# Designing a nanobody against a bivalve acylphosphatase

The target is an acylphosphatase, a small enzyme that hydrolyses acyl phosphates, from the bivalve group Heteroconchia.

Target sequence: MTDYPNYTDPSRFLSVDFEIVGLVQGVFFRKYALHAANKLGVTGWIKNTRTGGITGNIQGDKGRVALMKEWLCTVGSPQCVILACKFSNERELINLDHHHFTISPSDW

Starting nanobody: QLQLVESGGGLVQAGGSLRLSCTASGSTILMGWFRQGPGKEREFVAVIDTDGGRTYYVDSVKGRFTISRDNAKNTLYLQMNSLKSEDTAVYYCAAVSRSNRYKNYWGKGTRVTVSS

Folding the sequences together gives this model.
């Protein structure tokens, strides 16, 4: 316990929304993302979109979120083809909103 | 290294039509259109699987825009009908090359202005 907080809030988490465009549905992307999130220690959710893409949210320690962002944009599932990814609504959290990473049902 | 060159942008009245083209210098597995309107972030418009012919569109353009590809010319198209002022943007072609499925490429963009 050598850490102590400073005025820059050293214990804060990050939350970021994401959207992935490509051949990412029907290729187990969400299943592989669940495994990656669990391995990296991030929480949030992921789902397919009506537009053939993937959307979701990731939360956790800044370094772990950065690794998950890289995985989402450059790795994905073995059969996927990622054309682009976008991150939005990045914000700092004192407490995580999600305790697990989950695959959400589609809204339709 | 894949080169992408867009063309077909211009000024058009609301309700009008334009056809955008994007010629790729090599083989692709996936191509798509993105756009960036004034003061906005770049957004997805449409994508086509060059092998299987699957297409996807953002909801705001469904029924108005059609993405297609001419395999013989290695050229991607976006037919834009019933244009609205909200479609004003720089339109970018993007692709994933067949030689490296982890590498994507972007064109320089072509400007579309919809006046009303």
């Amino acid at each position: 316990m050598t850490d102590y907080p400073n005025y820059t809030d050293p214990s804060r988490f990050l939350s970021v929304d994401f959207e992935i465009v490509g051949l990412v549905q029907g290729v187990f992307f969400r299943k592989y993302a669940l495994h990656a999130a669990n391995k990296l220690g991030v929480t949030g959710w992921i789902k397919n979109t009506r537009t053939g893409g993937i959307t979701g949210n990731i939360q956790g320690d800044k370094g772990r979120v950065a690794l998950m962002k890289e995985w989402l944009c450059t790795v994905g599932s073995p059969q996927c083809v990622i054309l682009a990814c976008k991150f939005s609504n990045e914000r700092e959290l004192i407490n995580l909103d999600h305790h697990h990473f989950t695959i959400s049902p589609s809204d339709w | 290294q894949l080169q992408l060159v867009e063309s077909g942008g211009g000024l058009v009245q609301a309700g009008g039509s334009l056809r955008l083209s994007c010629t790729a210098s090599g083989s692709t597995i996936l191509m798509g259109w993105f756009r960036q309107g004034p003061g906005k972030e770049r957004e997805f418009v449409a994508v086509i699987d060059t092998d299987g012919g699957r297409t996807y569109y953002v909801d705001s353009v469904k029924g108005r825009f059609t993405i297609s590809r001419d395999n013989a010319k290695n050229t991607l198209y976006l037919q834009m009908n019933s244009l609205k002022s909200e479609d004003t943007a720089v339109y970018y072609c993007a692709a994933v090359s067949r030689s490296n499925r982890y590498k994507n490429y972007w064109g320089k963009g072509t400007r579309v202005t919809v006046s009303s």

The site on the target includes strand residues V21, L23 and V81 to A84, loops around T51 and P78 to C80, and helix residues C73 and T74. Numbering runs sequentially along each chain, without an antibody scheme. Every structure and binding effect described here is computed rather than measured. Each step edits the parent sequence, meaning the best design so far.

## Step 1: V96→W

Q: Binder V96 rests against target V81 and L83. What does V96→W do?

A: The variant is predicted to bind far more weakly and is dropped. No reliable pose emerges, but tryptophan is probably too bulky for the space against this strand.

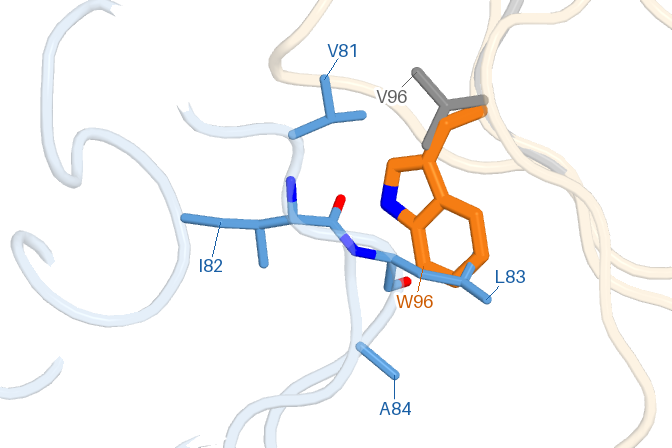
V96→W laid onto the parent's pose, with the old side chain gray, the new one orange and target V81 to A84 blue. Each close-up shows one of several predicted models, with close polar atoms joined by dashes; the text follows the consensus of the predictions, so the two can differ.

## Step 2: N104→R

Q: Binder N104 hydrogen-bonds to the backbone of target L83. How does N104→R fare?

A: It is predicted to boost binding greatly and enters the parent sequence. R104 hydrogen-bonds to the backbone of target C73 and packs against I82 and L83. Arginine's length likely lets its tip reach the helix while its carbon chain covers the hydrophobic strand.

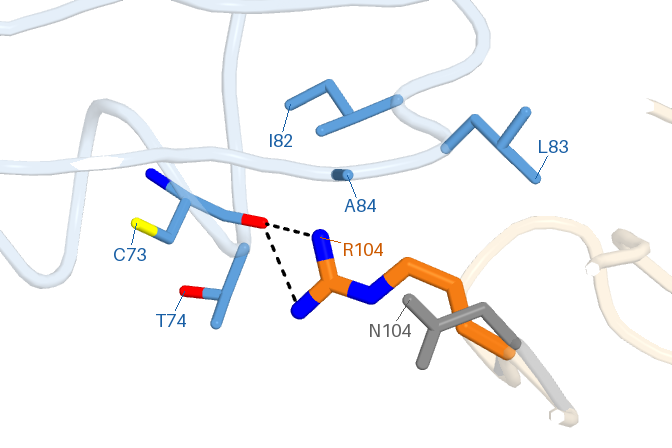
N104→R beside target C73, I82 and L83.

## Step 3: S97→D

Q: Binder S97 has no lasting contact with the target. What follows from S97→D?

A: Predicted binding is about the same, and serine stays. Aspartate finds no steady partner either, which may be why the added charge matters little.

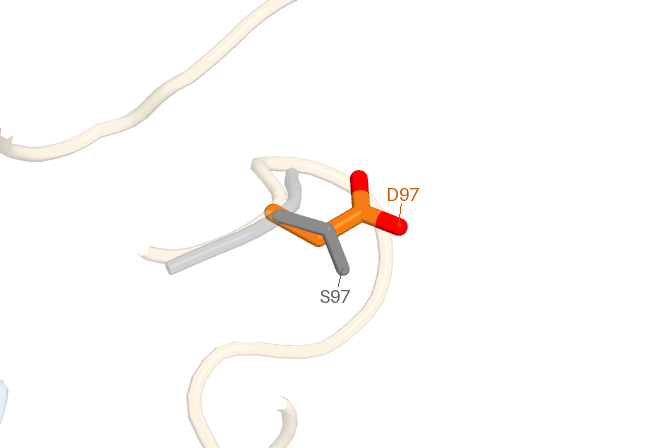
S97→D, with no target residue near enough to draw.

## Step 4: A94→V + R101→H

Q: Binder A94 touches target L83, and binder R101 hydrogen-bonds to the backbone of target P78 and C80. What does A94→V + R101→H do?

A: The pair comes out far behind in the prediction and is discarded. The complex cannot be modelled confidently. Valine may crowd L83 and histidine may fall short of the loop, but this step cannot separate the two.

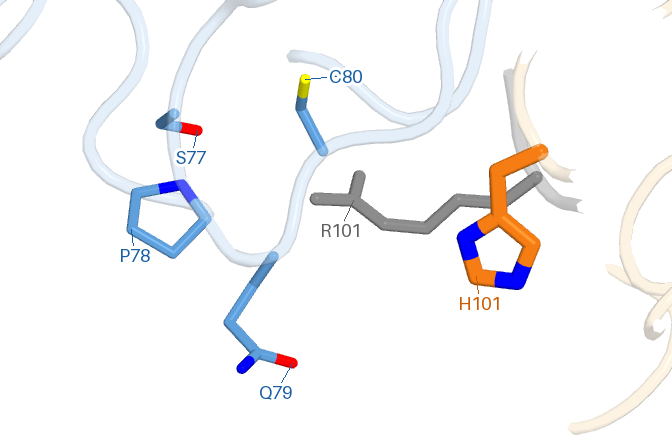
R101→H beside target S77 to C80.

## Step 5: R101→I

Q: With binder R101 bonded to the backbone of target P78 and C80, what is the effect of R101→I alone?

A: It is expected to hurt, so arginine stays. I101 makes no steady target contact. Its hydrocarbon side chain cannot donate hydrogen bonds, which suggests that those bonds to the loop contribute.

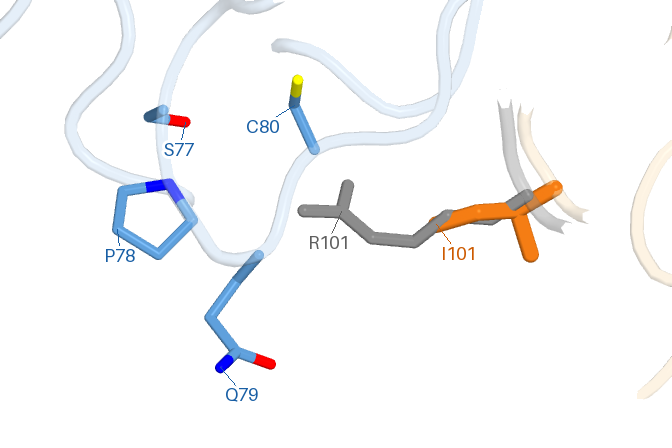
R101→I near target S77 to C80.

## Step 6: I29→L

Q: Binder I29 lies against target V81. How does I29→L compare?

A: The two are roughly level in the prediction, and isoleucine remains. Leucine still touches V81, so either hydrophobic shape seems to serve. Binder W106 loses its contact with target A84 at no evident cost.

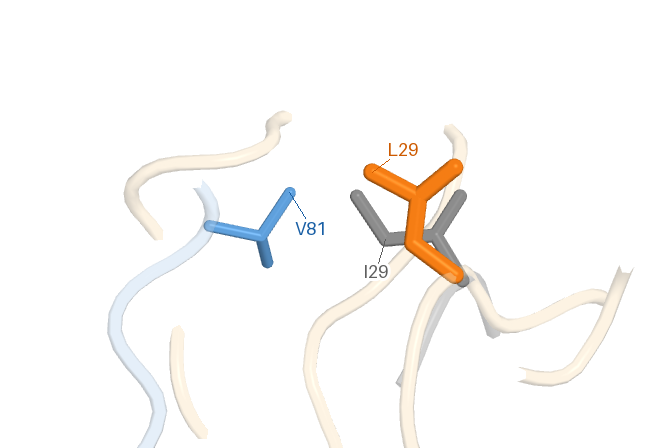
I29→L beside target V81.

## Step 7: V96→Y

Q: Binder V96 sits on target V81 and L83. What happens with V96→Y?

A: The edit is predicted to diminish binding sharply and is not kept. Like tryptophan, tyrosine yields no dependable pose, strengthening the inference that large aromatic rings do not fit here.

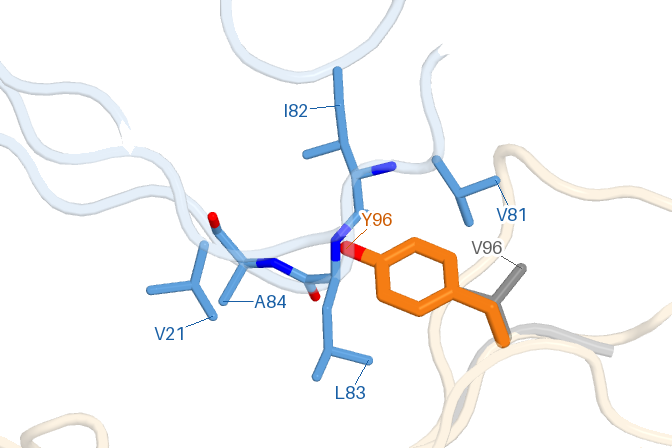
V96→Y laid onto the parent's pose, near target V21 and V81 to A84.

## Step 8: M31→I

Q: Binder M31 only grazes target L83. What does M31→I do?

A: This variant is predicted to bind much more weakly, so methionine stays. Its placement on the target is uncertain, and so faint a contact does not explain the loss. Branched isoleucine might disturb the nanobody's own packing.

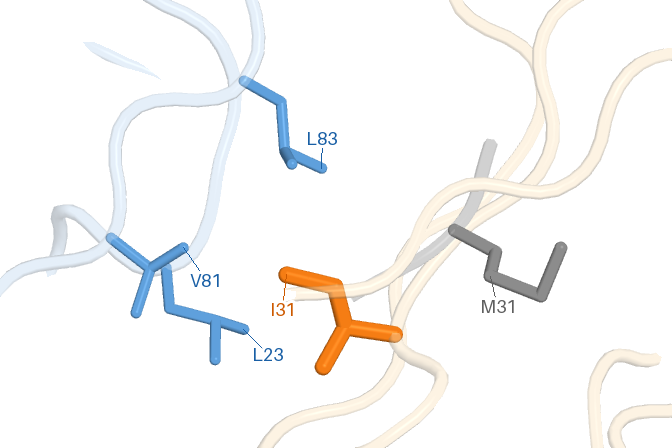
M31→I near target L23, V81 and L83.

## Step 9: L30→I

Q: Binder L30 contacts target G22, L23, V81 and L83. How does L30→I fare?

A: It comes out ahead in the prediction and is carried forward. I30 keeps G22, L23 and L83 but no longer touches V81. The contacts alone do not explain the gain; branching nearer the backbone may suit this position.

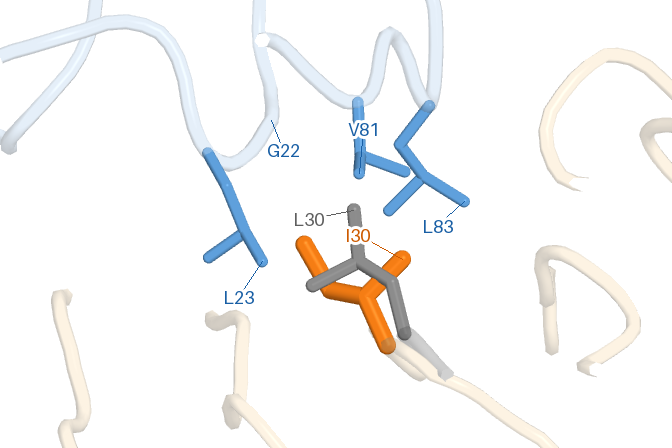
L30→I among target G22, L23, V81 and L83.

## Step 10: I30→V + Y56→W

Q: Binder I30 touches target G22, L23 and L83, while binder Y56 lies on target T51 and G52. What comes of I30→V + Y56→W?

A: The design is predicted to bind more tightly and becomes the parent sequence. V30 keeps L23 and L83 but loses G22, while W56 holds T51 and G52 and also reaches L23. The larger ring may bury more of that leucine, although neither edit can be credited separately.

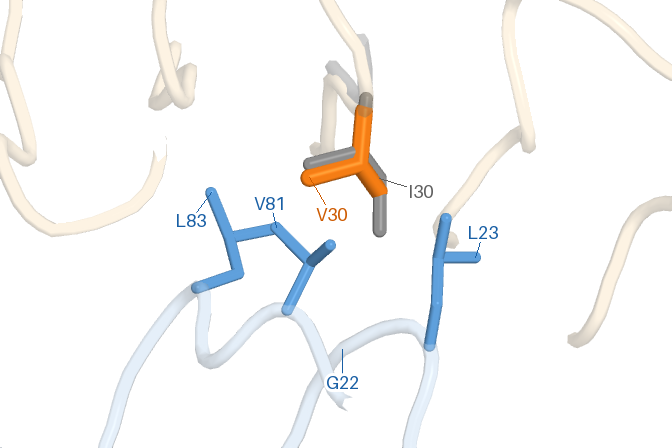
I30→V among target G22, L23, V81 and L83.

## Step 11: R101→L + R104→V

Q: Binder R101 bonds to the backbone of target P78 and C80; binder R104 bonds to that of target C73 and covers I82 and L83. What does R101→L + R104→V do?

A: The pair is expected to hurt badly, and both arginines stay. No trustworthy pose is found. Neither replacement side chain can form hydrogen bonds, so the binder probably loses its hold on both loop and helix.

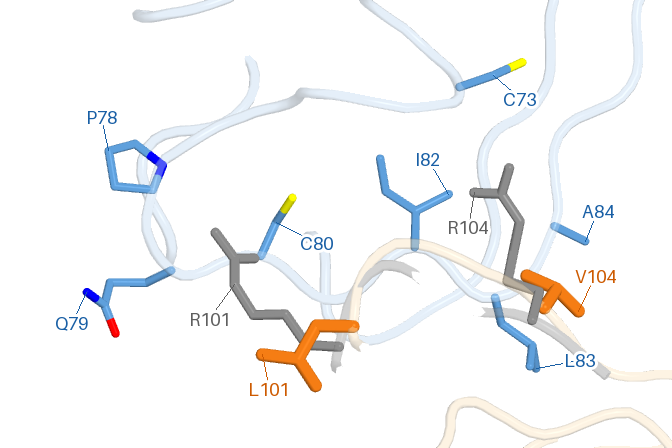
R101→L + R104→V laid onto the parent's pose, near target C73, P78, C80, I82 and L83.

## Step 12: R101→H + Y102→T

Q: Binder R101 hydrogen-bonds to target P78 and C80, and binder Y102 just brushes target T74. How does R101→H + Y102→T compare?

A: It falls far behind in the prediction and is set aside. H101 touches target V81 in place of the loop bonds, and T102 has no stable contact. Losing those bonds likely matters, as in step 5, though removing the tyrosine may add to the cost.

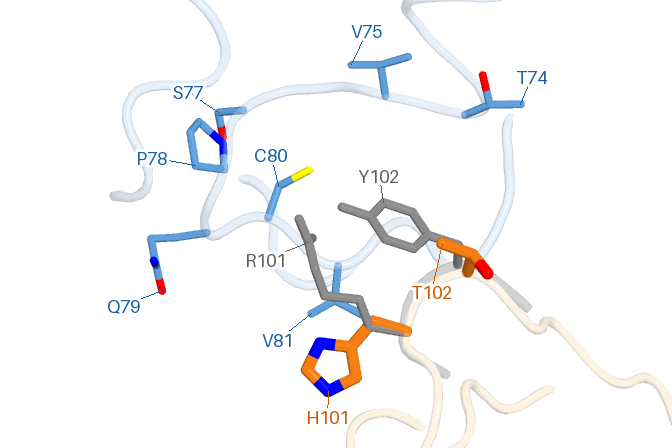
R101→H + Y102→T near target T74 and P78 to V81.

## Step 13: D49→F + W56→Q

Q: Binder D49 touches target L23, and binder W56 spans target L23, T51 and G52. What follows from D49→F + W56→Q?

A: Together they are predicted to diminish binding, and neither is kept. F49 meets G22 and L23, but Q56 touches only T51 and G52, and binder V30 also loses L23. The new ring apparently cannot make up for the lost packing, though either edit could be responsible.

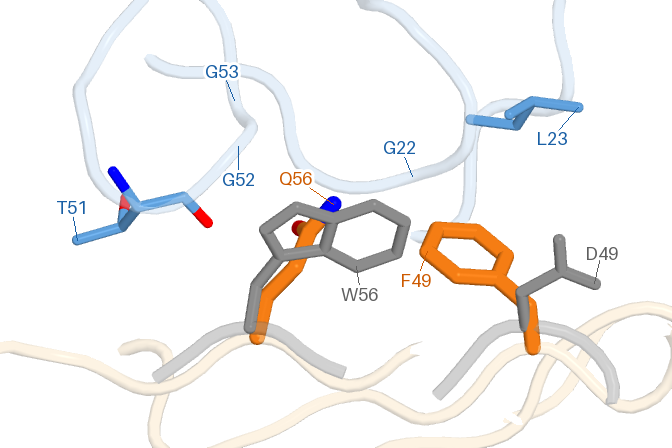
D49→F + W56→Q beside target G22, L23, T51 and G52.

## Step 14: I29→L + W56→T

Q: Binder I29 contacts target V81, and binder W56 covers target L23, T51 and G52. What does I29→L + W56→T do?

A: The variant is predicted to bind far more weakly and is dropped. L29 keeps V81. T56 touches T51 and hydrogen-bonds to its backbone but loses L23 and G52, while binder E41 gains a salt bridge with target K86. Since I29→L was neutral earlier, W56→T is the likely cause: the new polar contacts seem a poor substitute for a broad ring.

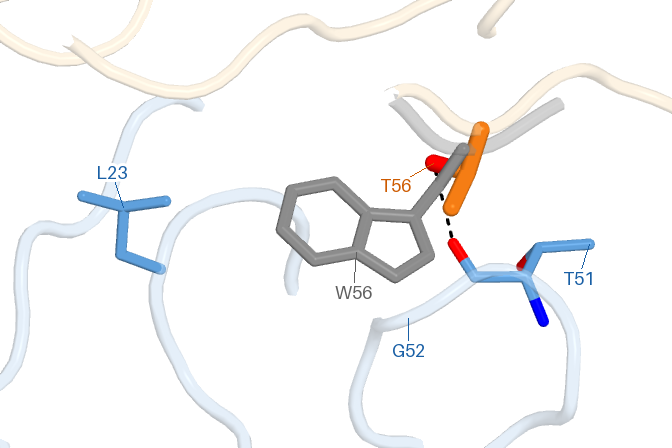
W56→T beside target L23, T51 and G52.

## Step 15: A94→M

Q: Binder A94 sits against target L83. How does A94→M fare?

A: It is expected to hurt greatly, so alanine remains. No convincing pose results. There is probably room for little more than a methyl group, which also fits the valine variant in step 4.

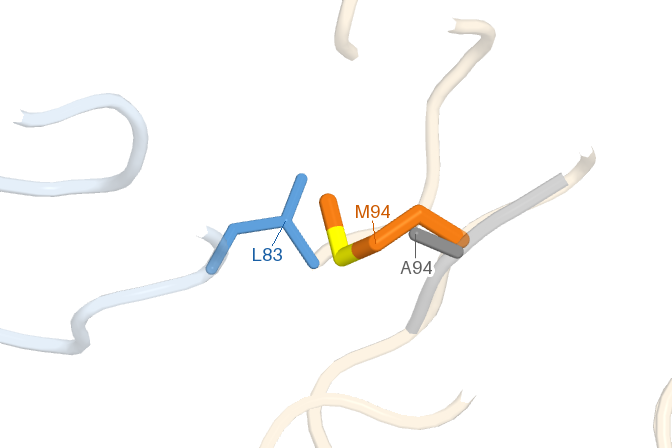
A94→M laid onto the parent's pose, beside target L83.

## Step 16: D49→Y + R104→D

Q: Binder D49 contacts target L23; binder R104 bonds to target C73 and lies on I82 and L83. What happens with D49→Y + R104→D?

A: In the prediction the pair lands far behind, and it is rejected. No binding arrangement is well supported. Short, negative aspartate is unlikely to replace arginine's backbone bond, but crowding by the tyrosine could also contribute.

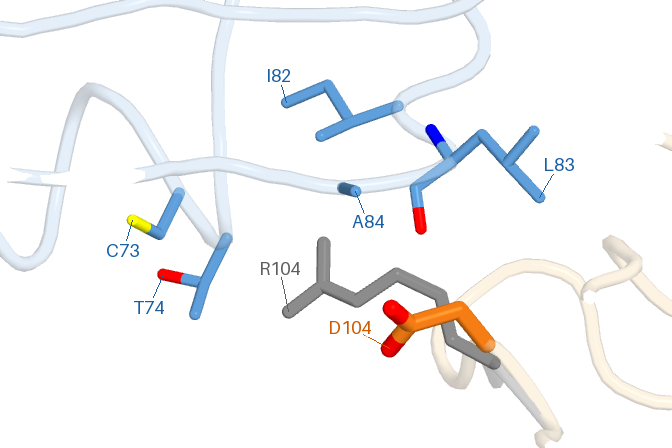
R104→D laid onto the parent's pose, near target C73, I82 and L83.

## Step 17: W56→N + R104→M

Q: Binder W56 meets target L23, T51 and G52, and binder R104 engages target C73, I82 and L83. What does W56→N + R104→M do?

A: The edits are predicted to diminish binding severely, and the parent sequence stands. The pose is too uncertain to assign contacts. Asparagine lacks tryptophan's broad surface and methionine lacks arginine's hydrogen-bond donors, so either or both may be at fault.

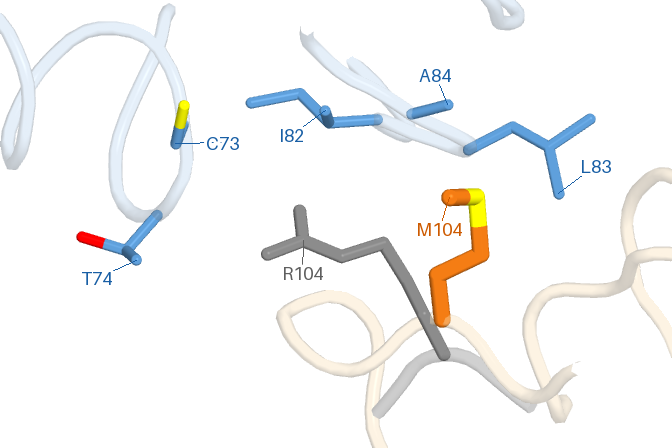
R104→M laid onto the parent's pose, near target C73, I82 and L83.

## The resulting design and what the target wants

The best design carries L30→V + Y56→W + N104→R. It is predicted to bind far more tightly than the starting nanobody, with a confidently modelled interface.

Final sequence: QLQLVESGGGLVQAGGSLRLSCTASGSTIVMGWFRQGPGKEREFVAVIDTDGGRTWYVDSVKGRFTISRDNAKNTLYLQMNSLKSEDTAVYYCAAVSRSNRYKRYWGKGTRVTVSS

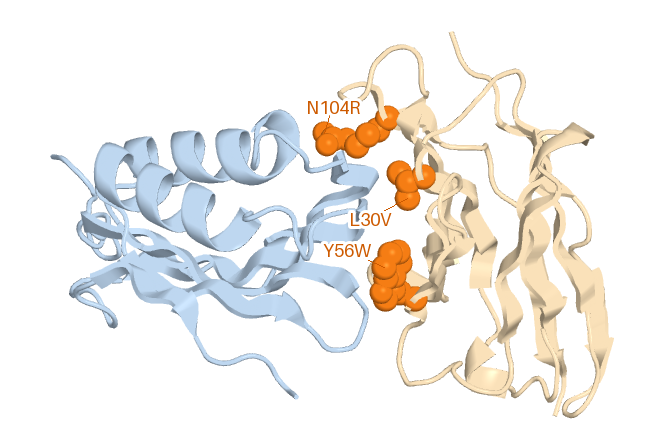
The whole final complex, with the target pale blue, the binder pale orange and side chains that differ from the start as orange spheres.

The predictions favor compact hydrophobic side chains over target L23, V81 and L83: valine or isoleucine at binder position 30, alanine at 94 and valine at 96. Binder F34, F44 and W106 extend this packing across target V21 and A84, though none was edited.

Around that patch, they favor arginine at binder positions 101 and 104, reaching the target backbone at P78 and C80 and at C73, respectively. They also favor a broad aromatic ring at 56 over target T51 and G52, with tryptophan, paired with binder V30, reaching target L23 as well. Binder position 29 tolerates leucine, and 97 tolerates aspartate.

The edits to avoid, by these predictions, are extra bulk at binder position 94 or 96, isoleucine in place of M31, smaller polar residues at 56, and replacement of either backbone-binding arginine.